The target is farnesyl pyrophosphate synthase from Stomoxys calcitrans.

Target sequence: MEMGRYFQVQDDYLDCFGDPKITGKIGTDIEENKCSWLAVECMNRANNEQKLTMLECYGKYDPKMIQRVKNLYKSLELPKLYTNYEEIIHTKIKRLISNQTSNDVPCNTLLLMLDNMYQRTH

Starting nanobody, numbered sequentially along the chain: QVQLQESGGGLVQAGGSLRLSCAASGNIRSIYNMGWYRQAPGKEREFVAAILGPSITSYADSVKGRFTISRDNAKNTVYLQMNSLKPEDTAVYYCASITRGYWGQGTQVTVSS

All structures and binding outcomes here are predictions from computer-generated interfaces, not measurements.

## Candidate 1

Problem: True or false: p.Gly53Ser/p.Ser58Ile would cost the starting nanobody, our first incumbent, some binding.

Solution: True, a large loss is predicted, and no reliable pose emerges. In the binder's CDR2 loop, Gly53 originally grazes target Asn33 and Ser58 rests against target Met43. Both replacements add bulk where room may be scarce. The starting design stays.

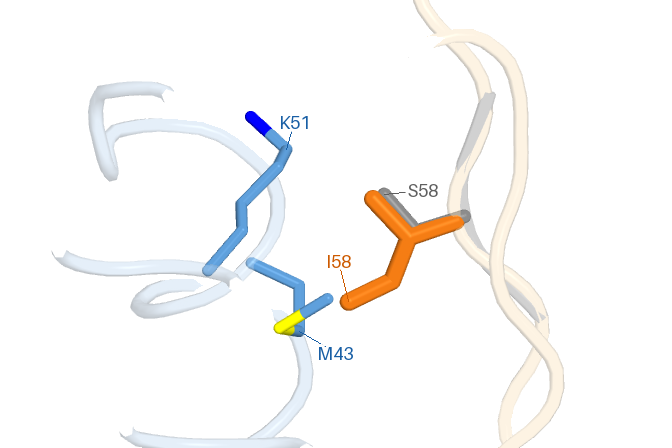
p.Ser58Ile overlaid on the earlier pose near target Met43 and Lys51, with the old side chain gray, the new one orange and target residues blue. These views use one predicted model apiece and draw its polar contacts as dashes; the text follows the consensus of the predictions, so the two can differ.

## Candidate 2

Problem: Is p.Gly35Asn/p.Gly53Arg worth making?

Solution: Probably not; predicted binding falls sharply. The incumbent's Gly35, in CDR1, lightly touches target Leu55, while Gly53 lies beside target Asn33. The variant cannot be placed with confidence. Glycine permits close approaches and unusual backbone angles, and either replacement could take that freedom away.

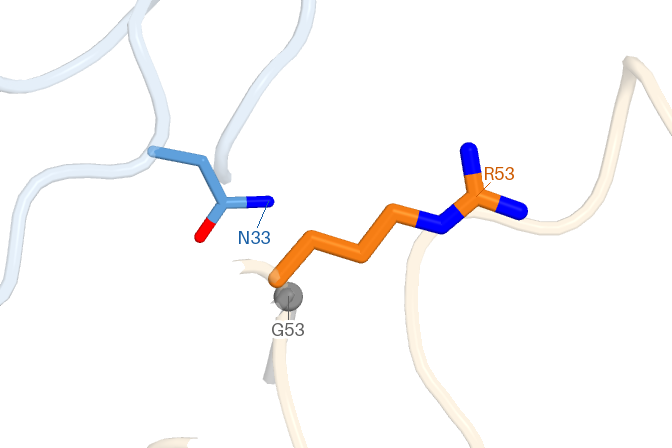
p.Gly53Arg overlaid on the earlier pose beside target Asn33.

## Candidate 3

Problem: Which binds more tightly, the p.Ile56Leu/p.Ile98Val variant or the incumbent?

Solution: The variant is predicted to, and it becomes the incumbent. In CDR2, Ile56 packs against target Cys35 and Tyr58. Leu56 keeps Cys35 and trades Tyr58 for the helical Ala39 and Val40, a nonpolar patch that may suit a side chain branching farther from the backbone.

In CDR3, the smaller Val98 only brushes target Leu55, Glu56 and Lys60, where Ile98 packed against Leu55 and Glu56. Binder Asn33 gains a hydrogen bond to the target's own Asn33, while binder Tyr32 loses its packing there. Neither replacement can take sole credit.

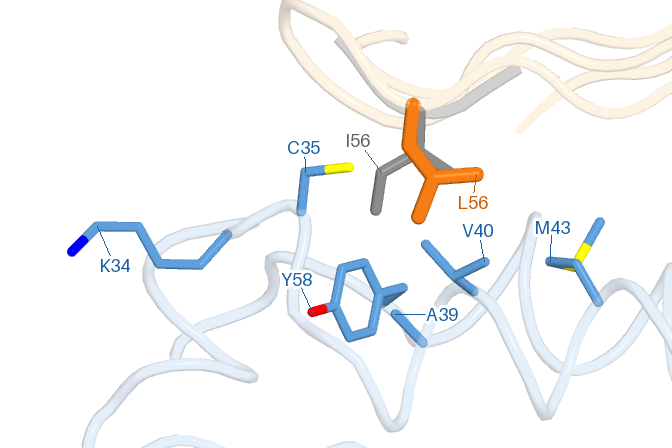
p.Ile56Leu among target Cys35, Ala39, Val40, Met43 and Tyr58.

## Candidate 4

Problem: Does p.Leu52Phe/p.Ser55His/p.Ser97Thr/p.Val98Met bind more tightly than the incumbent?

Solution: No, it is predicted to bind far less tightly, with no dependable pose. Binder Leu52 normally nestles among target Met43, Met54, Leu55 and Tyr58, and a rigid phenyl ring may fit there poorly. The other changed positions make only light contact in the incumbent: Ser55 with target Cys35, and Ser97 and Val98 around target Leu55.

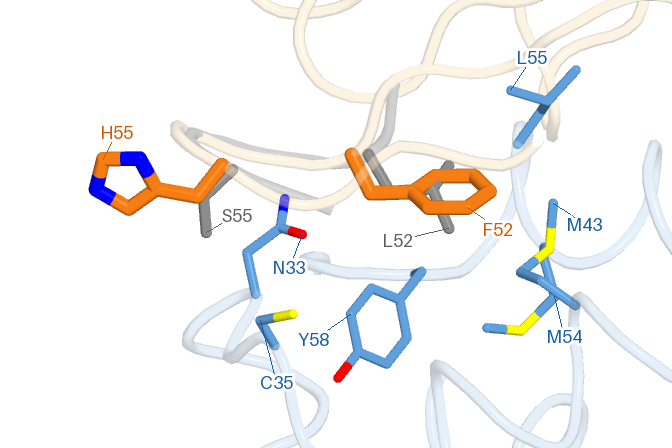
p.Leu52Phe/p.Ser55His overlaid on the earlier pose near target Cys35, Met43, Met54, Leu55 and Tyr58.

## Candidate 5

Problem: Does p.Ser30Asn/p.Leu56His improve or worsen binding?

Solution: It greatly worsens predicted binding, and the placement becomes uncertain. Binder Ser30 merely skims target Lys60, so suspicion falls on position 56. Histidine would bring polar nitrogens to target Cys35, Ala39 and Val40, whose side chains offer them little.

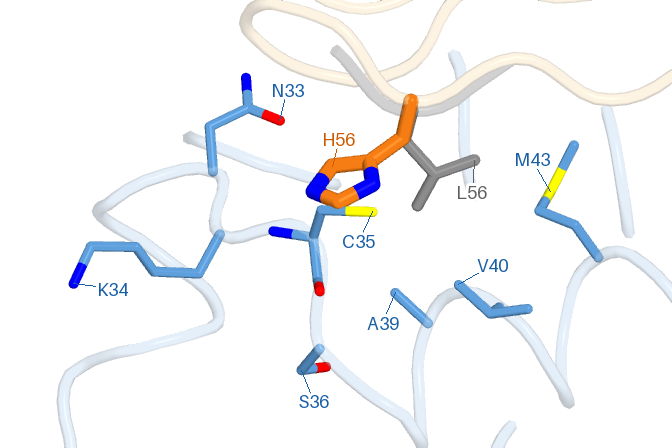
p.Leu56His overlaid on the earlier pose near target Cys35, Ala39 and Val40.

## Candidate 6

Problem: Would you expect p.Asn33Arg/p.Arg100Asp to destabilise the complex?

Solution: Yes, severe destabilisation is predicted, leaving no credible pose. Binder Asn33 hydrogen-bonds to target Asn33 and the backbone of Leu55 and Tyr58, an arrangement arginine is probably too long to reproduce. Binder Arg100 hydrogen-bonds to target Thr53 but lies near the similarly charged Arg68. Aspartate would remove that repulsion, though it might face another from nearby target Glu56.

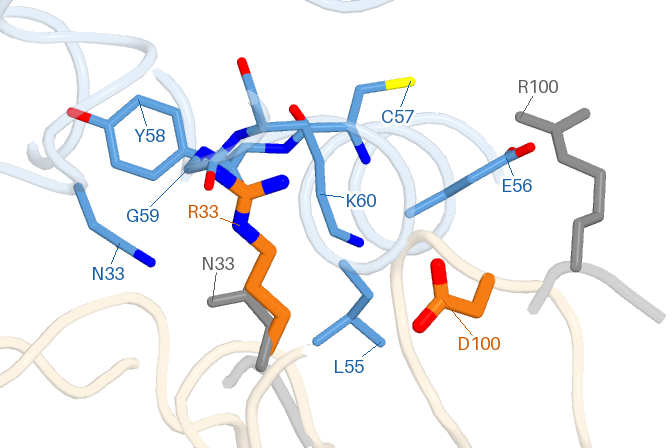
p.Asn33Arg/p.Arg100Asp overlaid on the earlier pose near target Asn33, Leu55, Glu56 and Tyr58.

## Candidate 7

Problem: True or false: p.Ser30Glu/p.Met34Phe/p.Leu56Trp/p.Ala96Trp would weaken binding.

Solution: True, predicted binding falls, so the incumbent stays. Trp56 keeps leucine's partners and adds target Met43 and Tyr58. Trp96 packs against target Leu52, Leu55 and Glu56, where alanine made little contact, and binder Val98 settles against Glu56. Phe34 grazes target Leu55 as methionine did, while Glu30 loses serine's touch on target Lys60.

Elsewhere, binder Leu52 parts from target Met54, and hydrogen bonds vanish between the Gly53 backbone and target Asn33 and between Arg100 and target Thr53. The big rings may win their contacts by displacing better ones.

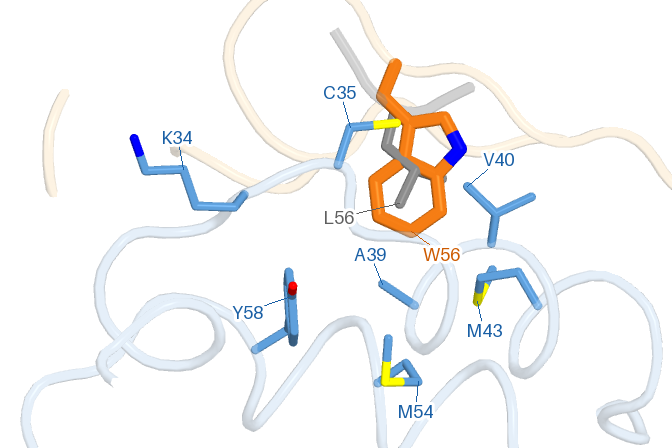
p.Leu56Trp among target Cys35, Ala39, Val40, Met43 and Tyr58.

## Candidate 8

Problem: Is p.Val98Arg/p.Arg100Tyr worth adopting?

Solution: Probably not; a steep drop in binding is predicted. Swapping valine for Arg98 puts a positive charge near target Lys60, which likely repels it. Tyr100 gives up arginine's hydrogen bond to target Thr53 and finds no lasting partner. Binder Leu52 also loses its packing against target Tyr58.

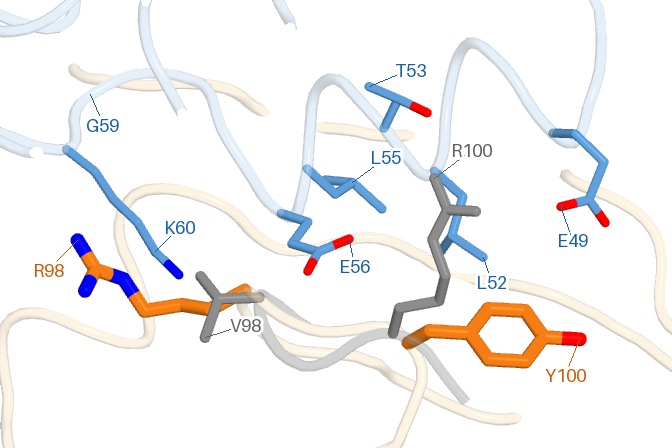
p.Val98Arg/p.Arg100Tyr near target Thr53, Leu55, Glu56 and Lys60.

## Candidate 9

Problem: Compare p.Asn33Val/p.Ala50Lys/p.Ser58Val/p.Arg100Asp with the incumbent: which binds more tightly?

Solution: The incumbent, by a wide predicted margin. The variant has no settled pose, and several causes are plausible. Val33 lacks asparagine's hydrogen-bonding amide, Lys50 brings charge to a spot bordering target Met43 and Leu55, Val58 adds branching beside Met43, and Asp100 may not reach target Thr53.

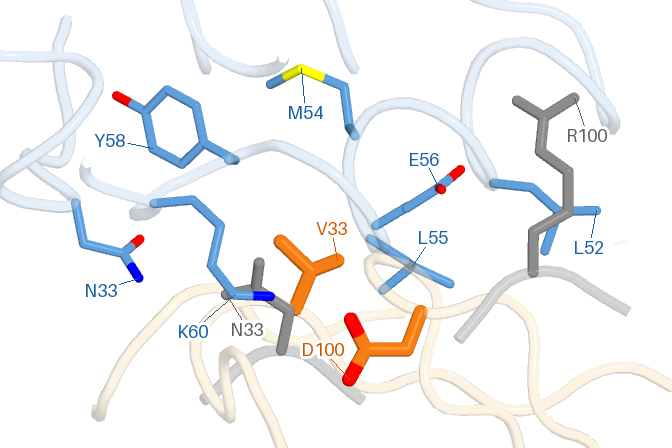
p.Asn33Val/p.Arg100Asp overlaid on the earlier pose near target Asn33, Leu55, Glu56 and Tyr58.

## Candidate 10

Problem: Does p.Asn33Val/p.Pro54Ser give a tighter binder than the incumbent?

Solution: No, a much weaker one is predicted, and its position is unresolved. Valine's side chain cannot hydrogen-bond to the backbone of target Leu55 and Tyr58 as binder Asn33 does. Pro54 only grazes target Asn33, but replacing its rigid ring could also loosen CDR2.

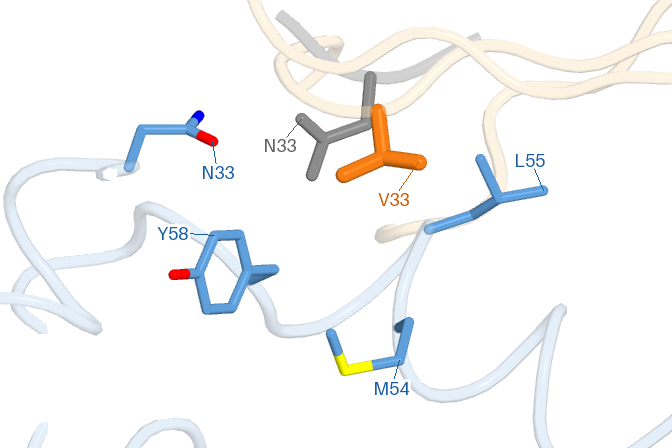
p.Asn33Val overlaid on the earlier pose near target Asn33, Leu55 and Tyr58.

## Candidate 11

Problem: Can you tell whether p.Gly35Ala/p.Gly53Arg/p.Leu56Val/p.Ser97His helps or harms binding?

Solution: It is predicted to harm it badly, and no trustworthy pose results. Arg53 may disturb the backbone hydrogen bond from Gly53 to target Asn33, while Val56 may be too short for leucine's patch. Ala35 and His97 both add bulk beside target Leu55. These effects cannot be separated.

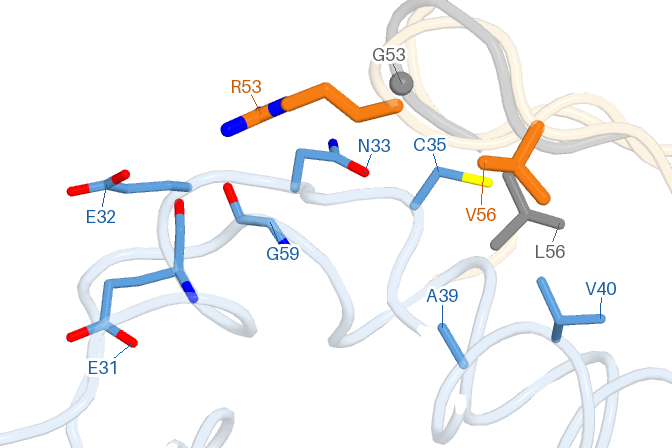
p.Gly53Arg/p.Leu56Val overlaid on the earlier pose near target Asn33, Cys35, Ala39 and Val40.

## Candidate 12

Problem: Is p.Leu52Val/p.Leu56Ile likely to destabilise the complex?

Solution: Yes, the prediction is a far less stable complex. Val52 still reaches target Met43 and Tyr58 but lets go of Met54 and Leu55. Ile56 keeps leucine's partners and adds Met43. Binder Asn33 and Gly53 lose their hydrogen bonds to target Asn33, although binder Pro54 now packs there and Ser58 bonds to the target's Met43 backbone. The starting design also had Ile56, which makes the shortened side chain at 52 the likelier main cause.

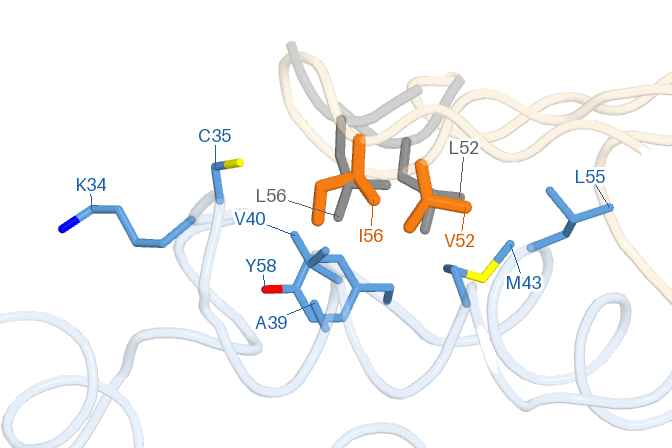
p.Leu52Val/p.Leu56Ile near target Cys35, Val40, Met43, Leu55 and Tyr58.

## Candidate 13

Problem: True or false: p.Ser30Gly/p.Asn33Ile/p.Pro54Ile/p.Ser58Asn would cost the binder some affinity.

Solution: True, a heavy loss is predicted, with no convincing pose. Isoleucine might preserve binder Asn33's packing on target Leu55, but not its side-chain hydrogen bonds. Asn58 may crowd target Met43. Ser30 and Pro54 have only glancing contacts to lose, though replacing them could reshape their loops.

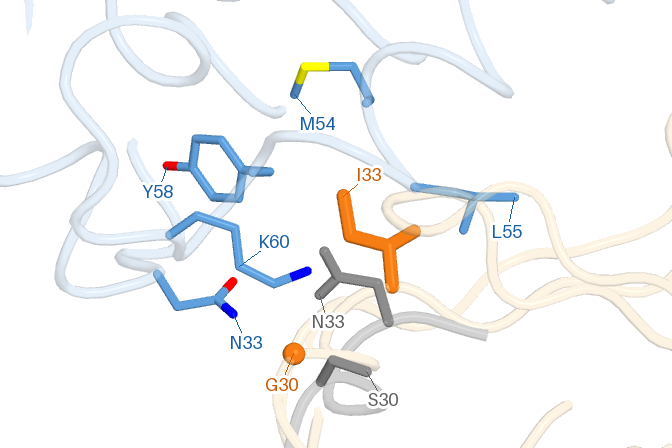
p.Ser30Gly/p.Asn33Ile overlaid on the earlier pose near target Asn33, Leu55, Tyr58 and Lys60.

## Candidate 14

Problem: Would p.Gly53Asn/p.Ser58Leu be a worthwhile change?

Solution: Probably not; predicted binding drops steeply and the pose is undetermined. Leucine looks like a natural partner for target Met43, but serine already packs there, so space may matter more than hydrophobicity. Asn53 could also upset the binder's backbone bond to target Asn33.

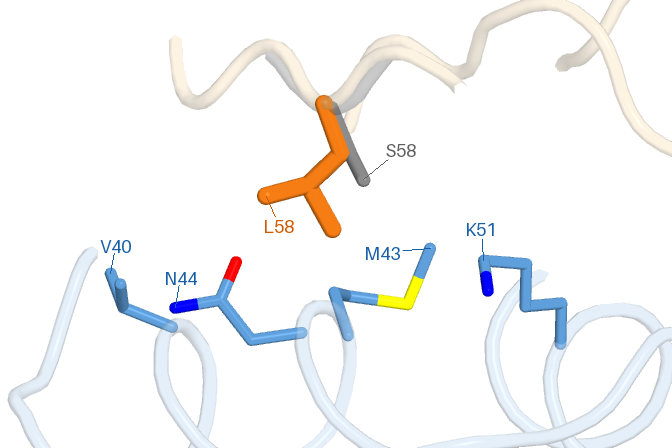
p.Ser58Leu overlaid on the earlier pose near target Val40, Met43, Asn44 and Lys51.

## Candidate 15

Problem: Which holds the target more tightly, p.Tyr32His/p.Ser58Gly/p.Tyr59Ser/p.Thr99Gln or the incumbent?

Solution: The variant does in the prediction, and it becomes the new incumbent. Thr99 had no steady partner, but the longer Gln99 hydrogen-bonds to the backbone of target Leu55, Glu56 and Tyr58 and packs against Glu56 and Lys60. Its amide seems well suited to the exposed backbone where this helix ends.

Ser59 makes a backbone hydrogen bond to target Lys51 that Tyr59 lacked. Gly58 only skims target Met43 and Lys51, perhaps making room, and His32 grazes target Asn33 as tyrosine did.

The pose also shifts. Binder Phe47 gains packing on target Asn48 and Leu52, and Ala50 on target Leu55. Binder Tyr37 releases target Asn48, and binder Asn33 stops packing on Leu55. The gain belongs to the replacements as a set.

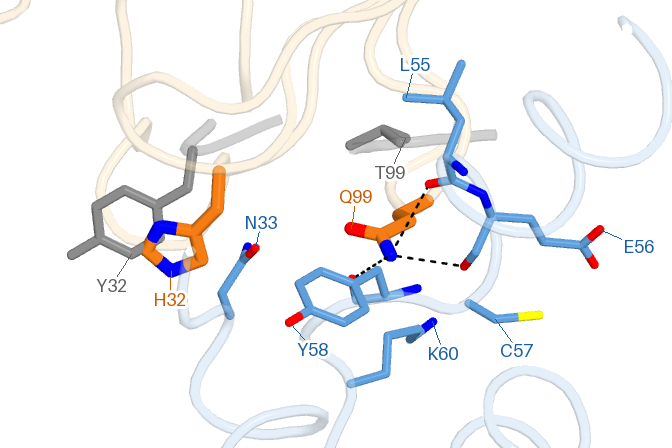
p.Tyr32His/p.Thr99Gln near target Asn33, Leu55, Glu56, Tyr58 and Lys60, with the old binder overlaid on the new pose.

## Candidate 16

Problem: Does the p.Leu52Asn/p.Gly58Gln variant bind more tightly than the incumbent?

Solution: No, far less tightly by prediction, and it cannot be reliably placed. Asn52 would put a polar amide into the largely nonpolar cluster of target Met43, Met54, Leu55 and Tyr58. Gln58 would add a long side chain where glycine already brushes target Met43 and Lys51.

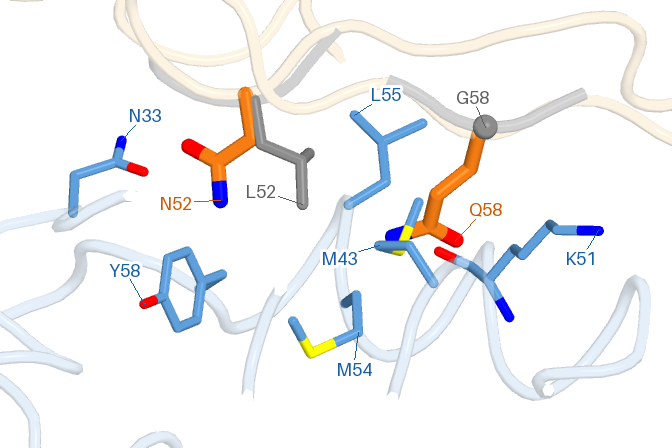
p.Leu52Asn/p.Gly58Gln overlaid on the earlier pose near target Met43, Lys51, Met54, Leu55 and Tyr58.

## Candidate 17

Problem: Is binding improved or worsened by p.Gly35Ala/p.Leu56Phe?

Solution: It is predicted to worsen greatly, with the binder in a different pose. Leu56 packs against target Cys35, Ala39, Val40 and Met43, whereas Phe56 lands on target Asn48, Glu49 and Leu52. Ala35 loses glycine's light touch on target Leu55. The larger Trp56 stayed on the original patch in candidate 7, so Ala35 may be responsible, but the contacts do not settle it.

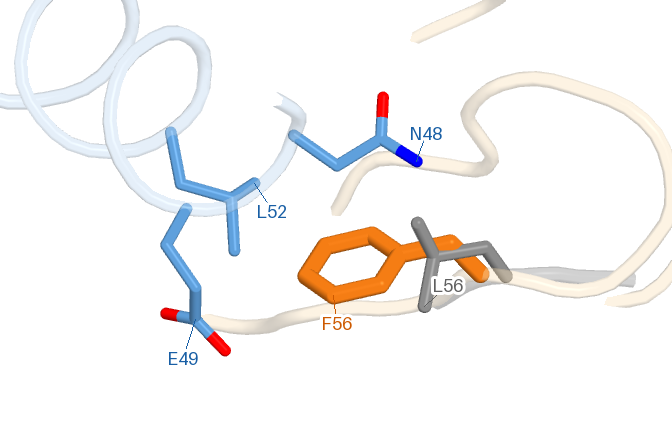
p.Leu56Phe near target Asn48, Glu49 and Leu52, with the old binder overlaid on the new pose.

## Candidate 18

Problem: Would you expect p.Gly35Glu/p.Leu56Gln to make the complex less stable?

Solution: Yes, much less stable in the prediction, with no clear pose. Glu35 would place a charge beside target Leu55, and Gln56 a polar amide against leucine's nonpolar patch. Either could be costly to bury.

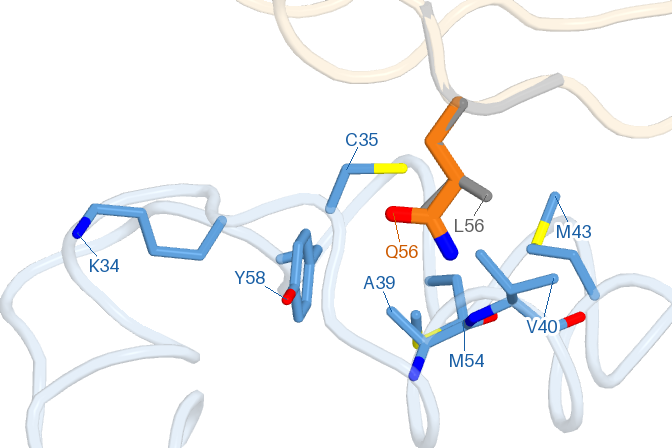
p.Leu56Gln overlaid on the earlier pose near target Cys35, Ala39, Val40 and Met43.

## What this target wants

The best design is candidate 15, carrying p.Tyr32His/p.Ile56Leu/p.Ser58Gly/p.Tyr59Ser/p.Ile98Val/p.Thr99Gln. It is predicted to bind far better than the starting nanobody, with moderate confidence in its interface.

Final sequence: QVQLQESGGGLVQAGGSLRLSCAASGNIRSIHNMGWYRQAPGKEREFVAAILGPSLTGSADSVKGRFTISRDNAKNTVYLQMNSLKPEDTAVYYCASVQRGYWGQGTQVTVSS

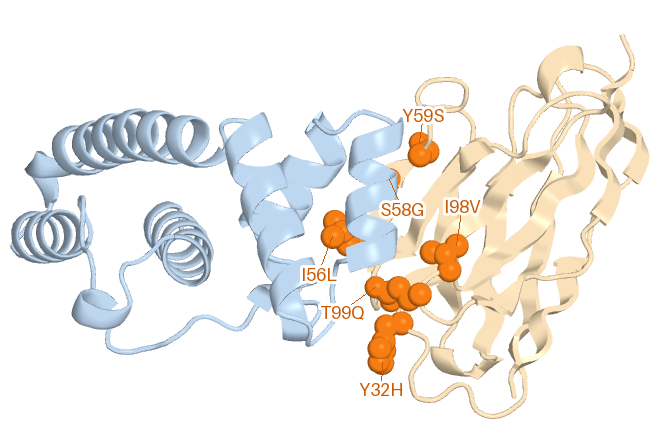
The final complex, with the target pale blue, the binder pale orange and side chains that differ from the start as orange spheres.

The predictions favor leucine at binder positions 52 and 56, covering the nonpolar surface on either side of target Met43. They also favor amides at binder Asn33 and Gln99, which hydrogen-bond to the target backbone from Leu55 to Tyr58. Binder Tyr37 and Phe47 cover target Leu52, Ala50 and Val98 meet target Leu55, and the backbones of Ser59 and Asp61 bond to target Lys51 and Asn48.

Small residues appear to matter too: every candidate that replaces binder Gly35 or Gly53, or grows position 58 beyond serine, is predicted to lose binding. The predictions also argue against replacing binder Asn33, resizing binder Leu52, putting polar groups at 52 or 56, and placing positive charge near target Lys60. Because replacements always come in groups, each of these single-position preferences remains an inference.